Editing a nanobody against a colicin D immunity protein

A phenylalanine on a surface loop, with a tyrosine beside it, marks the site considered here on a bacterial colicin D immunity protein domain-containing protein. Nearby helices add several acidic side chains and an arginine. All structures and binding changes described here were predicted by a computer model, and none was observed in an experiment.

The target sequence was: MTKREQLYYLLEAFKRGEYDIPTFCEAYQDVFYPDIPYDELTHSELAVFDALGEVVARFSPHEDDFKACPGFYRTAKEIEAAIQKASSDLSKQS

The starting nanobody was: QVQLVESGGGLVQPGRSLRLSCAASGYEISKYRSAWYRQAPGKQRELVASILPNGDTPYADSVKGRFTISRDNGKNTVYLQMNSLKPEDTAVYYCNVGAGAYWGQGTQVTVSS

Structure prediction before any mutation:
Amino acid sequence: MTKREQLYYLLEAFKRGEYDIPTFCEAYQDVFYPDIPYDELTHSELAVFDALGEVVARFSPHEDDFKACPGFYRTAKEIEAAIQKASSDLSKQS
Amino acid sequence: QVQLVESGGGLVQPGRSLRLSCAASGYEISKYRSAWYRQAPGKQRELVASILPNGDTPYADSVKGRFTISRDNGKNTVYLQMNSLKPEDTAVYYCNVGAGAYWGQGTQVTVSS
């Protein structure tokens, strides 16, 4: 599977309930970084997947992270919202 | 098996510098967030600095302008350059990678005259 196909698969698998938030974040980063698939994505797709990657990389399950760096880390609910936004943005591009 | 090994701690005078290293094995740090935390005796652990896969580097206010987090993906190693050290920087420093899942054993930094 190409990275593009894997990224779309992860979004759909999350929608089907096949991933919890920590597992999704790890899988997403494993596909998207460090070699971002510039050659496989349109400019508009890249903008969506890059924005999602920035949010996913900031996921933390630890309360002391949020105290130490207010406004930097993302909760599981924020990750879920970002995934939903990414899926919505991608569907508007076709 | 993931291993994180911190090194570079020691006893230094105020105003001096140290460079901490965190060598990772079994985990590709270029894909995930890496961070340094510290814990002084009798205090809660606090985040010092993070480096994201995209290169963003947020810092705690107490260390901004003095500390620099960086990484070398080829060596699978994260660094913390600590300049202008103060007695209040005295702590055990811990490396953390992934979604907070993996921790090193810590390295002691003591800043004292």

Residues are numbered sequentially along each chain, not by an antibody scheme, and edits always refer to the binder. In the starting model, CDR1 reached the target's acidic residues, CDR2 lay against target R58, F72 and Y73, and CDR3 made little contact.

The first variant was S50K/G100N. In CDR2, S50 had hydrogen-bonded to target Y73, while G100 in CDR3 grazed target H62. Predicted binding was much weaker, and no reliable pose emerged. A long, charged lysine may not fit where serine made a short hydrogen bond, though either edit could have been responsible.

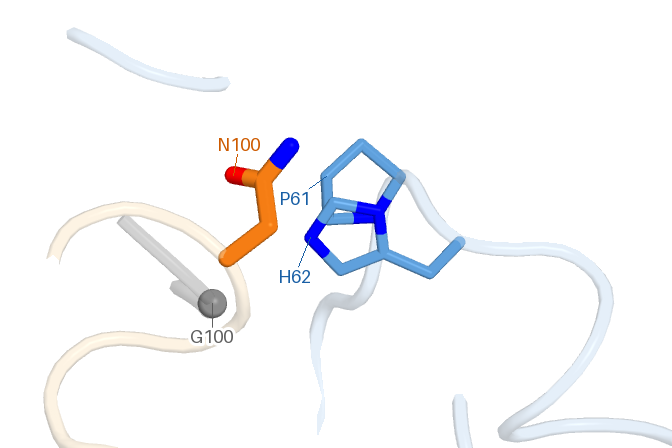
G100N laid onto the earlier pose, with the old residue gray, the new one orange and target P61 and H62 blue. Dashes in these pictures mark polar contacts in a single prediction; the text follows the consensus of the predictions, so the two can differ.

P53Y/N54I changed two CDR2 neighbors. P53 had rested against target Y33 and A57, and N54 just reached target E54. The calculation strongly disfavored the pair. With no dependable pose to inspect, crowding by the tyrosine or an altered loop shape were only possible explanations.

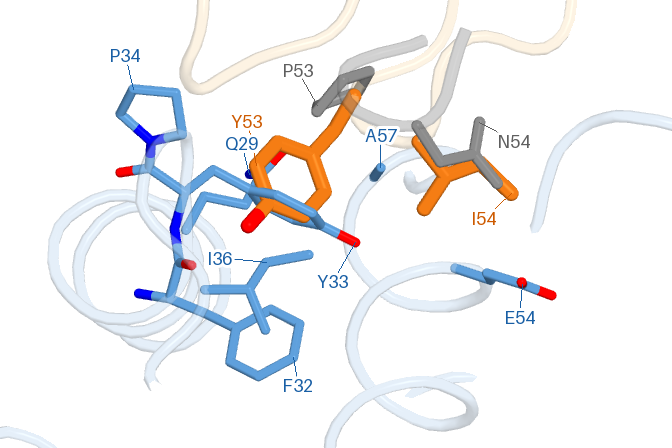
P53Y/N54I overlaid on the earlier pose near target Y33, E54 and A57.

R33L/S50W replaced the CDR1 arginine that formed a salt bridge with target D65 and the serine bonded to target Y73. It was predicted to be very harmful, and the binder could not be placed with confidence. Leucine cannot pair with a carboxylate, and tryptophan probably needed more room than serine left.

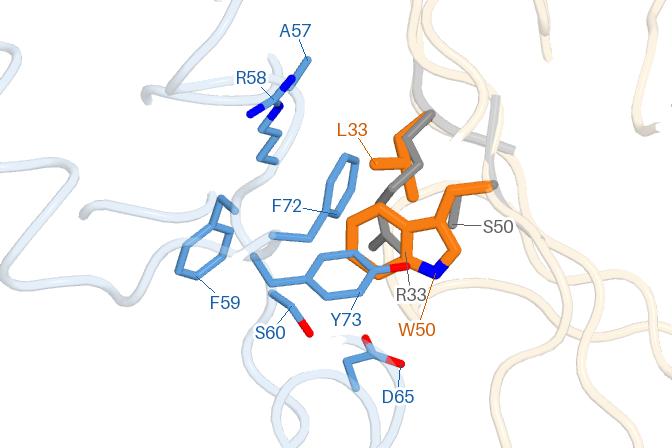
R33L/S50W overlaid on the earlier pose near target D65, F72 and Y73.

S30D/Y32F/R33V altered CDR1, where S30 had touched target P34, Y32 lay against target E26 and Q29, and R33 paired with target D65. Predicted binding was greatly reduced, leaving the pose uncertain. Removing a positive charge and adding a negative one plausibly suited this acidic surface poorly.

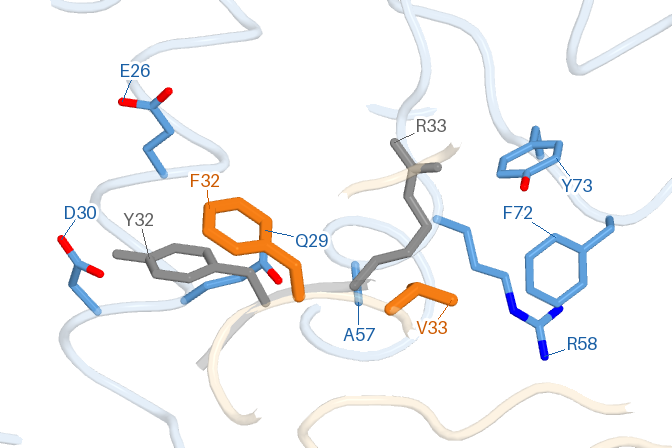
R33V and Y32F with target E26, Q29, D30 and Y73.

Y32R/L52W/G100A involved all three loops. Y32 had contacted target E26 and Q29, L52 sat against target R58 and F72, and G100 skimmed target H62. The combination was expected to hurt badly and gave no trustworthy pose. Arginine might complement the nearby acids, but the bulky tryptophan may have outweighed any benefit.

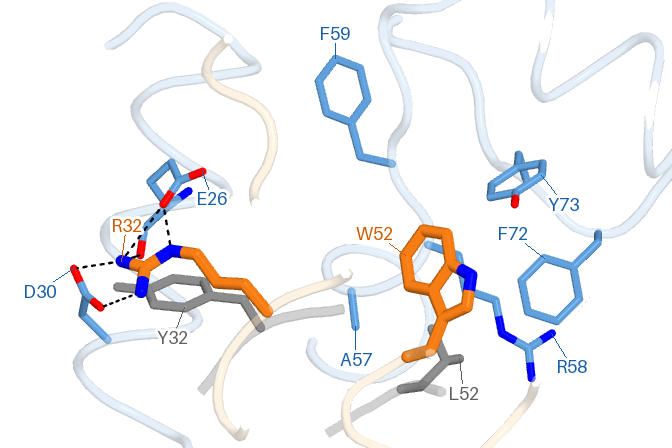
Y32R and L52W with target E26, D30, R58 and F72.

In L52S/P58Y/Y59F, the original L52 and P58 had both leaned on target F72, while Y59 brushed target C69. Predicted binding fell sharply, and no convincing complex was found. Shrinking one partner of that phenylalanine while enlarging the other may have spoiled the fit around its ring.

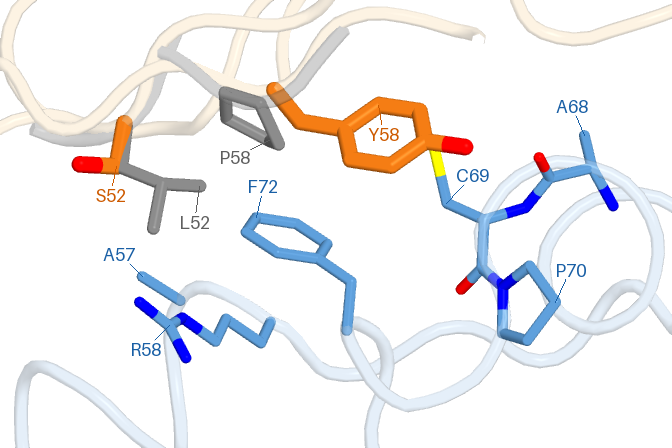
P58Y and L52S overlaid on the earlier pose near target R58, C69 and F72.

Y32H/R33K exchanged the tyrosine beside target E26 and Q29 and the arginine paired with target D65. Predicted binding was essentially unchanged, so the starting design was kept. H32 retained the packing and added a hydrogen bond to target D30, and the backbone of binder A99 bonded to target E26. However, K33 lay against target Y73 instead of pairing with D65, and binder K31 lost its salt bridge to target D30. Gains and losses apparently canceled.

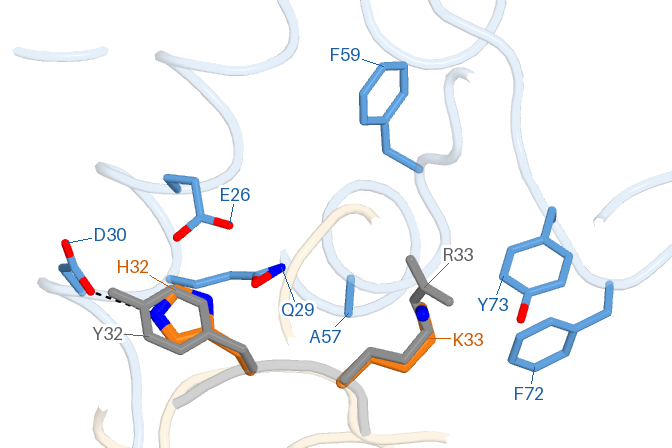
Y32H/R33K with target E26, Q29, D30 and Y73.

R33L/L52E replaced the partner of target D65 and the leucine against target R58 and F72. It was heavily disfavored, with no reliable pose. Although glutamate could in principle pair with target R58, losing both a salt bridge and a hydrophobic contact probably cost more.

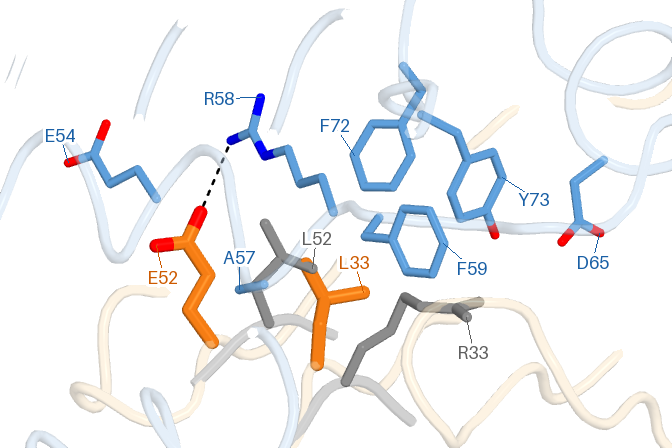
R33L/L52E with target R58, D65 and F72.

A99S/G100L edited CDR3, where A99 had touched target F59 and G100 hardly reached target H62. Predicted binding was improved, and this became the best design so far. S99 nestled against target C25 and E26, hydrogen-bonding to target Q29 and, through its backbone, to E26. L100 covered target P22 and E26. Elsewhere, binder Y27 gained contact with target E26, and binder R33 bonded to the backbone of target F59. A small hydroxyl and a larger nonpolar side chain together seemed to engage a helix that CDR3 had left unused.

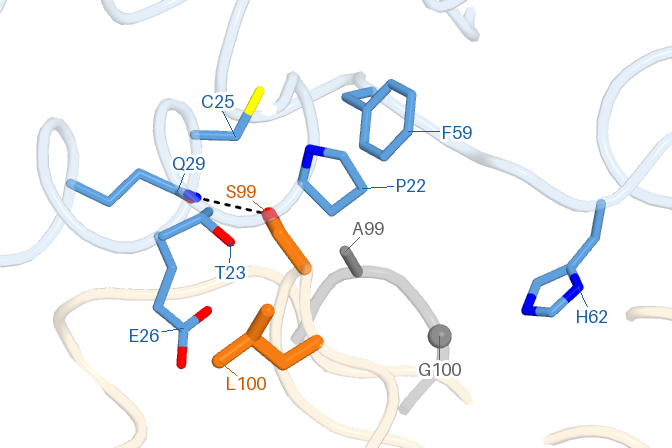
A99S/G100L with target P22, C25, E26 and Q29.

On that background came L52E/P58M/L100M. L52 had contacted target A57 and R58, P58 met target F72, and L100 met target P22 and E26. Predicted binding was far weaker, and the pose was unresolved. As in the earlier variant with L52E, a charge at a packed position was a plausible but unproven cause.

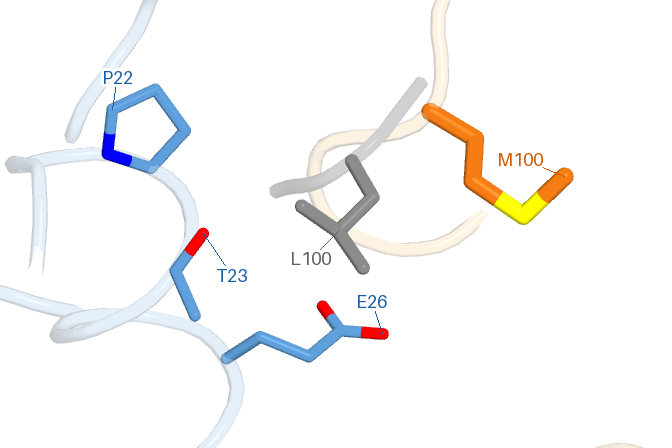
L100M overlaid on the earlier pose near target P22, T23 and E26.

S99R/L100M replaced the serine bonded to target E26 and Q29 and the leucine over target P22. The pair was predicted to be highly harmful and yielded no credible pose. Despite the acid nearby, arginine may have been too large for a position so close to the helix.

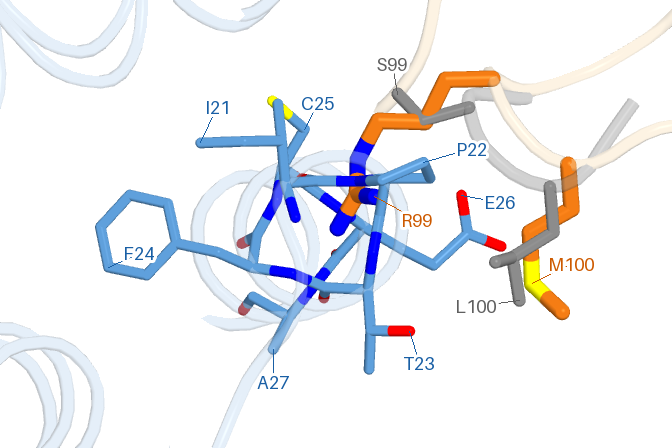
S99R/L100M overlaid on the earlier pose near target P22, C25 and E26.

P53R/D56E returned to CDR2, where P53 touched target Y33 and A57, and D56 formed a salt bridge with target R58. The calculation favored it, and both edits were carried forward. In a shifted pose, R53 formed salt bridges with target E26 and D30. E56 kept the bridge to target R58 and reached F72, although it approached the like-charged target E54. Binder N54 took over the proline's contacts, while binder Y27 and S30 lost theirs. Better overall charge pairing was a likely contributor.

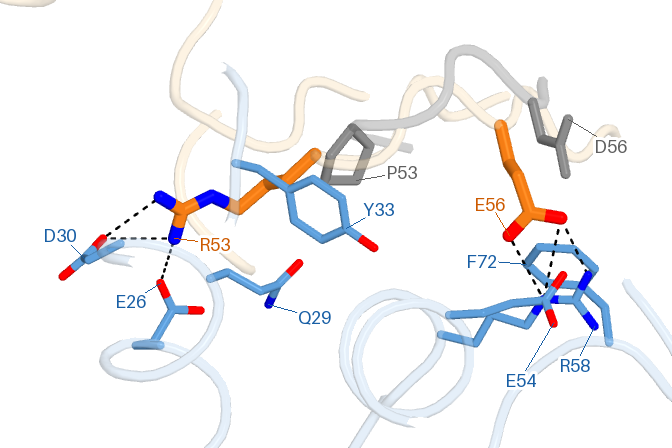
P53R/D56E with target E26, D30, E54, R58 and F72.

P58A/A101G trimmed the proline against target F72 and a CDR3 alanine with no steady contact. Predicted binding was much reduced. A58 touched target C69 and F72, but in the binder's framework Y37 lost its hydrogen bond to target D65 and L47 left target Y73. Added backbone flexibility may have mattered, though the local contacts did not explain the drop.

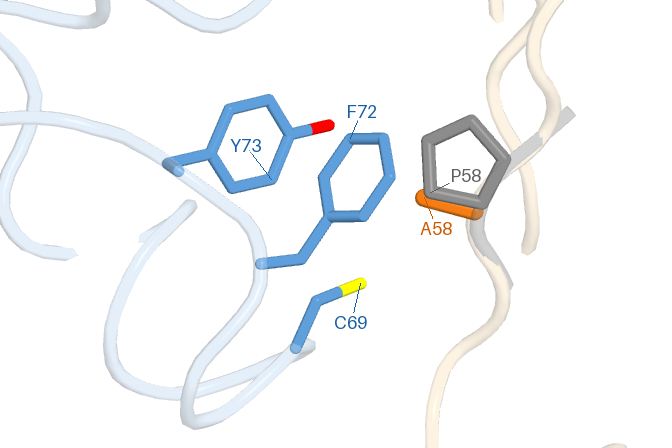
P58A with target C69, F72 and Y73.

R53P/N54I replaced the arginine paired with target E26 and D30 and the asparagine against target Y33 and A57. It was expected to hurt. The proline regained its old contacts, I54 touched target Y33, and binder Y27 and K31 recovered hydrogen bonds. These apparently did not make up for the lost salt bridges or the change at position 54.

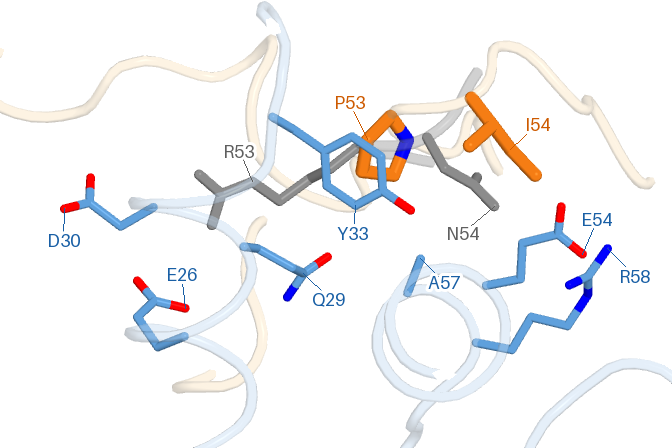
R53P/N54I with target E26, D30, Y33 and A57.

N54V/P58F changed that same asparagine beside target Y33 and A57, along with the proline on target F72. The variant was strongly disfavored and could not be positioned reliably. Every variant with a larger residue at position 58 had fared poorly, suggesting limited room, although each also carried other edits.

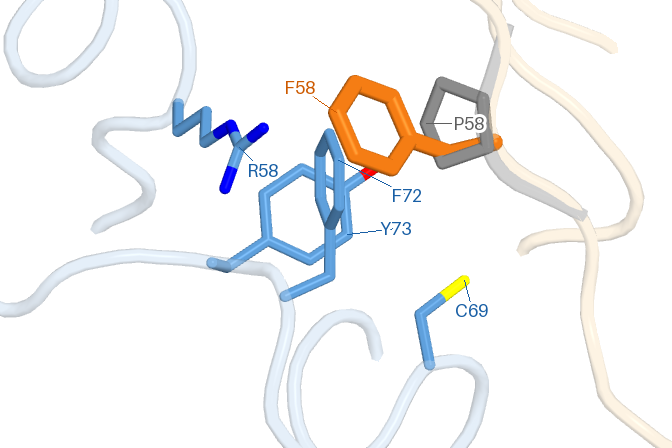
P58F overlaid on the earlier pose near target C69, F72 and Y73.

S30F/L52I/L100S came next. In the best design so far, S30 had no steady partner, L52 lay against target R58 and F72, and L100 now rested on target H62. Predicted binding was much weaker. F30 found no partner and I52 kept the leucine's contacts, but S100 only grazed target E26, and binder R53 lost both salt bridges. Reduced CDR3 packing and charge pairing probably contributed.

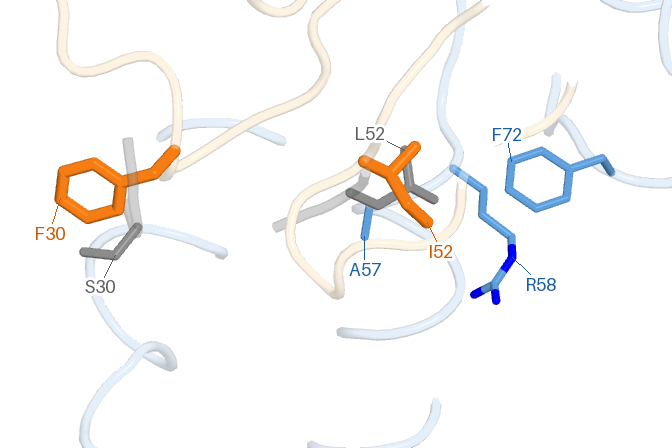
L52I and S30F with target A57, R58 and F72.

R53K/N54F/L100Y changed the partners of target E26 and D30, of Y33 and A57, and of H62, respectively. It was predicted to be very harmful. Yet K53 kept both salt bridges, F54 met target Y33 and P34, and Y100 lay along target S60 to H62 while bonding to the backbone of F59. Binder L52 lost contact with target R58, but the contacts gave no clear account of so large a loss.

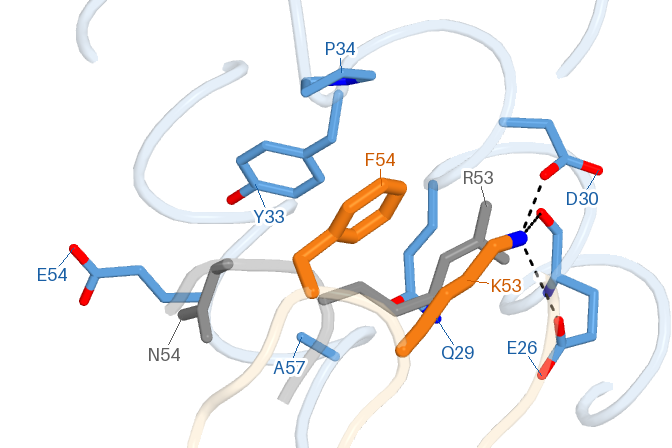
R53K and N54F with target E26, D30, Y33 and P34.

I29L/Y32H/P58A edited two CDR1 residues that had no steady contact at this stage, plus the proline on target F72. Predicted binding was stronger, and the edits were kept. The pose shifted, with H32 touching target E26 and hydrogen-bonding to D30, A58 meeting target C69 and F72, and L29 still without a partner. Binder Y27 and K31 regained hydrogen bonds, while R53 lost its bridge to target E26. Y32H had earlier appeared in a neutral variant and P58A in a strongly disfavored one, so the accompanying edits seemed to matter.

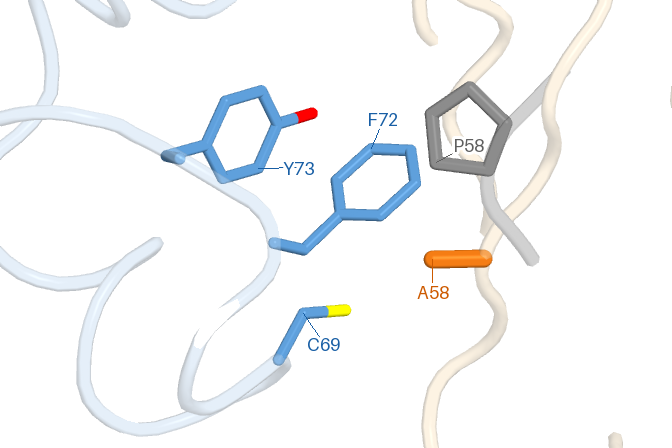
P58A beside target C69, F72 and Y73.

The best design overall carried I29L/Y32H/P53R/D56E/P58A/A99S/G100L. Its interface was modeled with confidence, and its predicted binding was far stronger than that of the start.

Its sequence was: QVQLVESGGGLVQPGRSLRLSCAASGYELSKHRSAWYRQAPGKQRELVASILRNGETAYADSVKGRFTISRDNGKNTVYLQMNSLKPEDTAVYYCNVGSLAYWGQGTQVTVSS

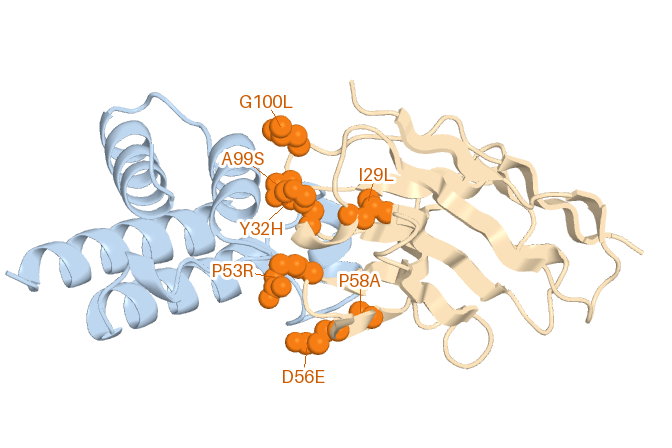
The whole final complex, with the target pale blue, the binder pale orange and side chains that differ from the start as orange spheres.

Along the target's acidic helix, the predictions favored hydrogen-bond donors: binder Y27, K31, H32 and a small S99 addressed target E26, Q29 and D30, with a nonpolar L100 covering target P22 and T23. Around target F72 and Y73, they favored modest side chains, namely binder L52, A58 and the hydrogen-bonding S50. Target D65 was best served by binder R33 and Y37, and target R58 by an acid at position 56. Arginine was retained at position 53, although it ended up against target Y33 without its salt bridges.

The predictions went against variants with bulky residues at binder positions 50, 58 or 99, hydrophobic replacements at 33 or 54, or any tested substitute for L52. Because the edits always came in groups, these preferences were inferences from combinations and not verdicts on single residues.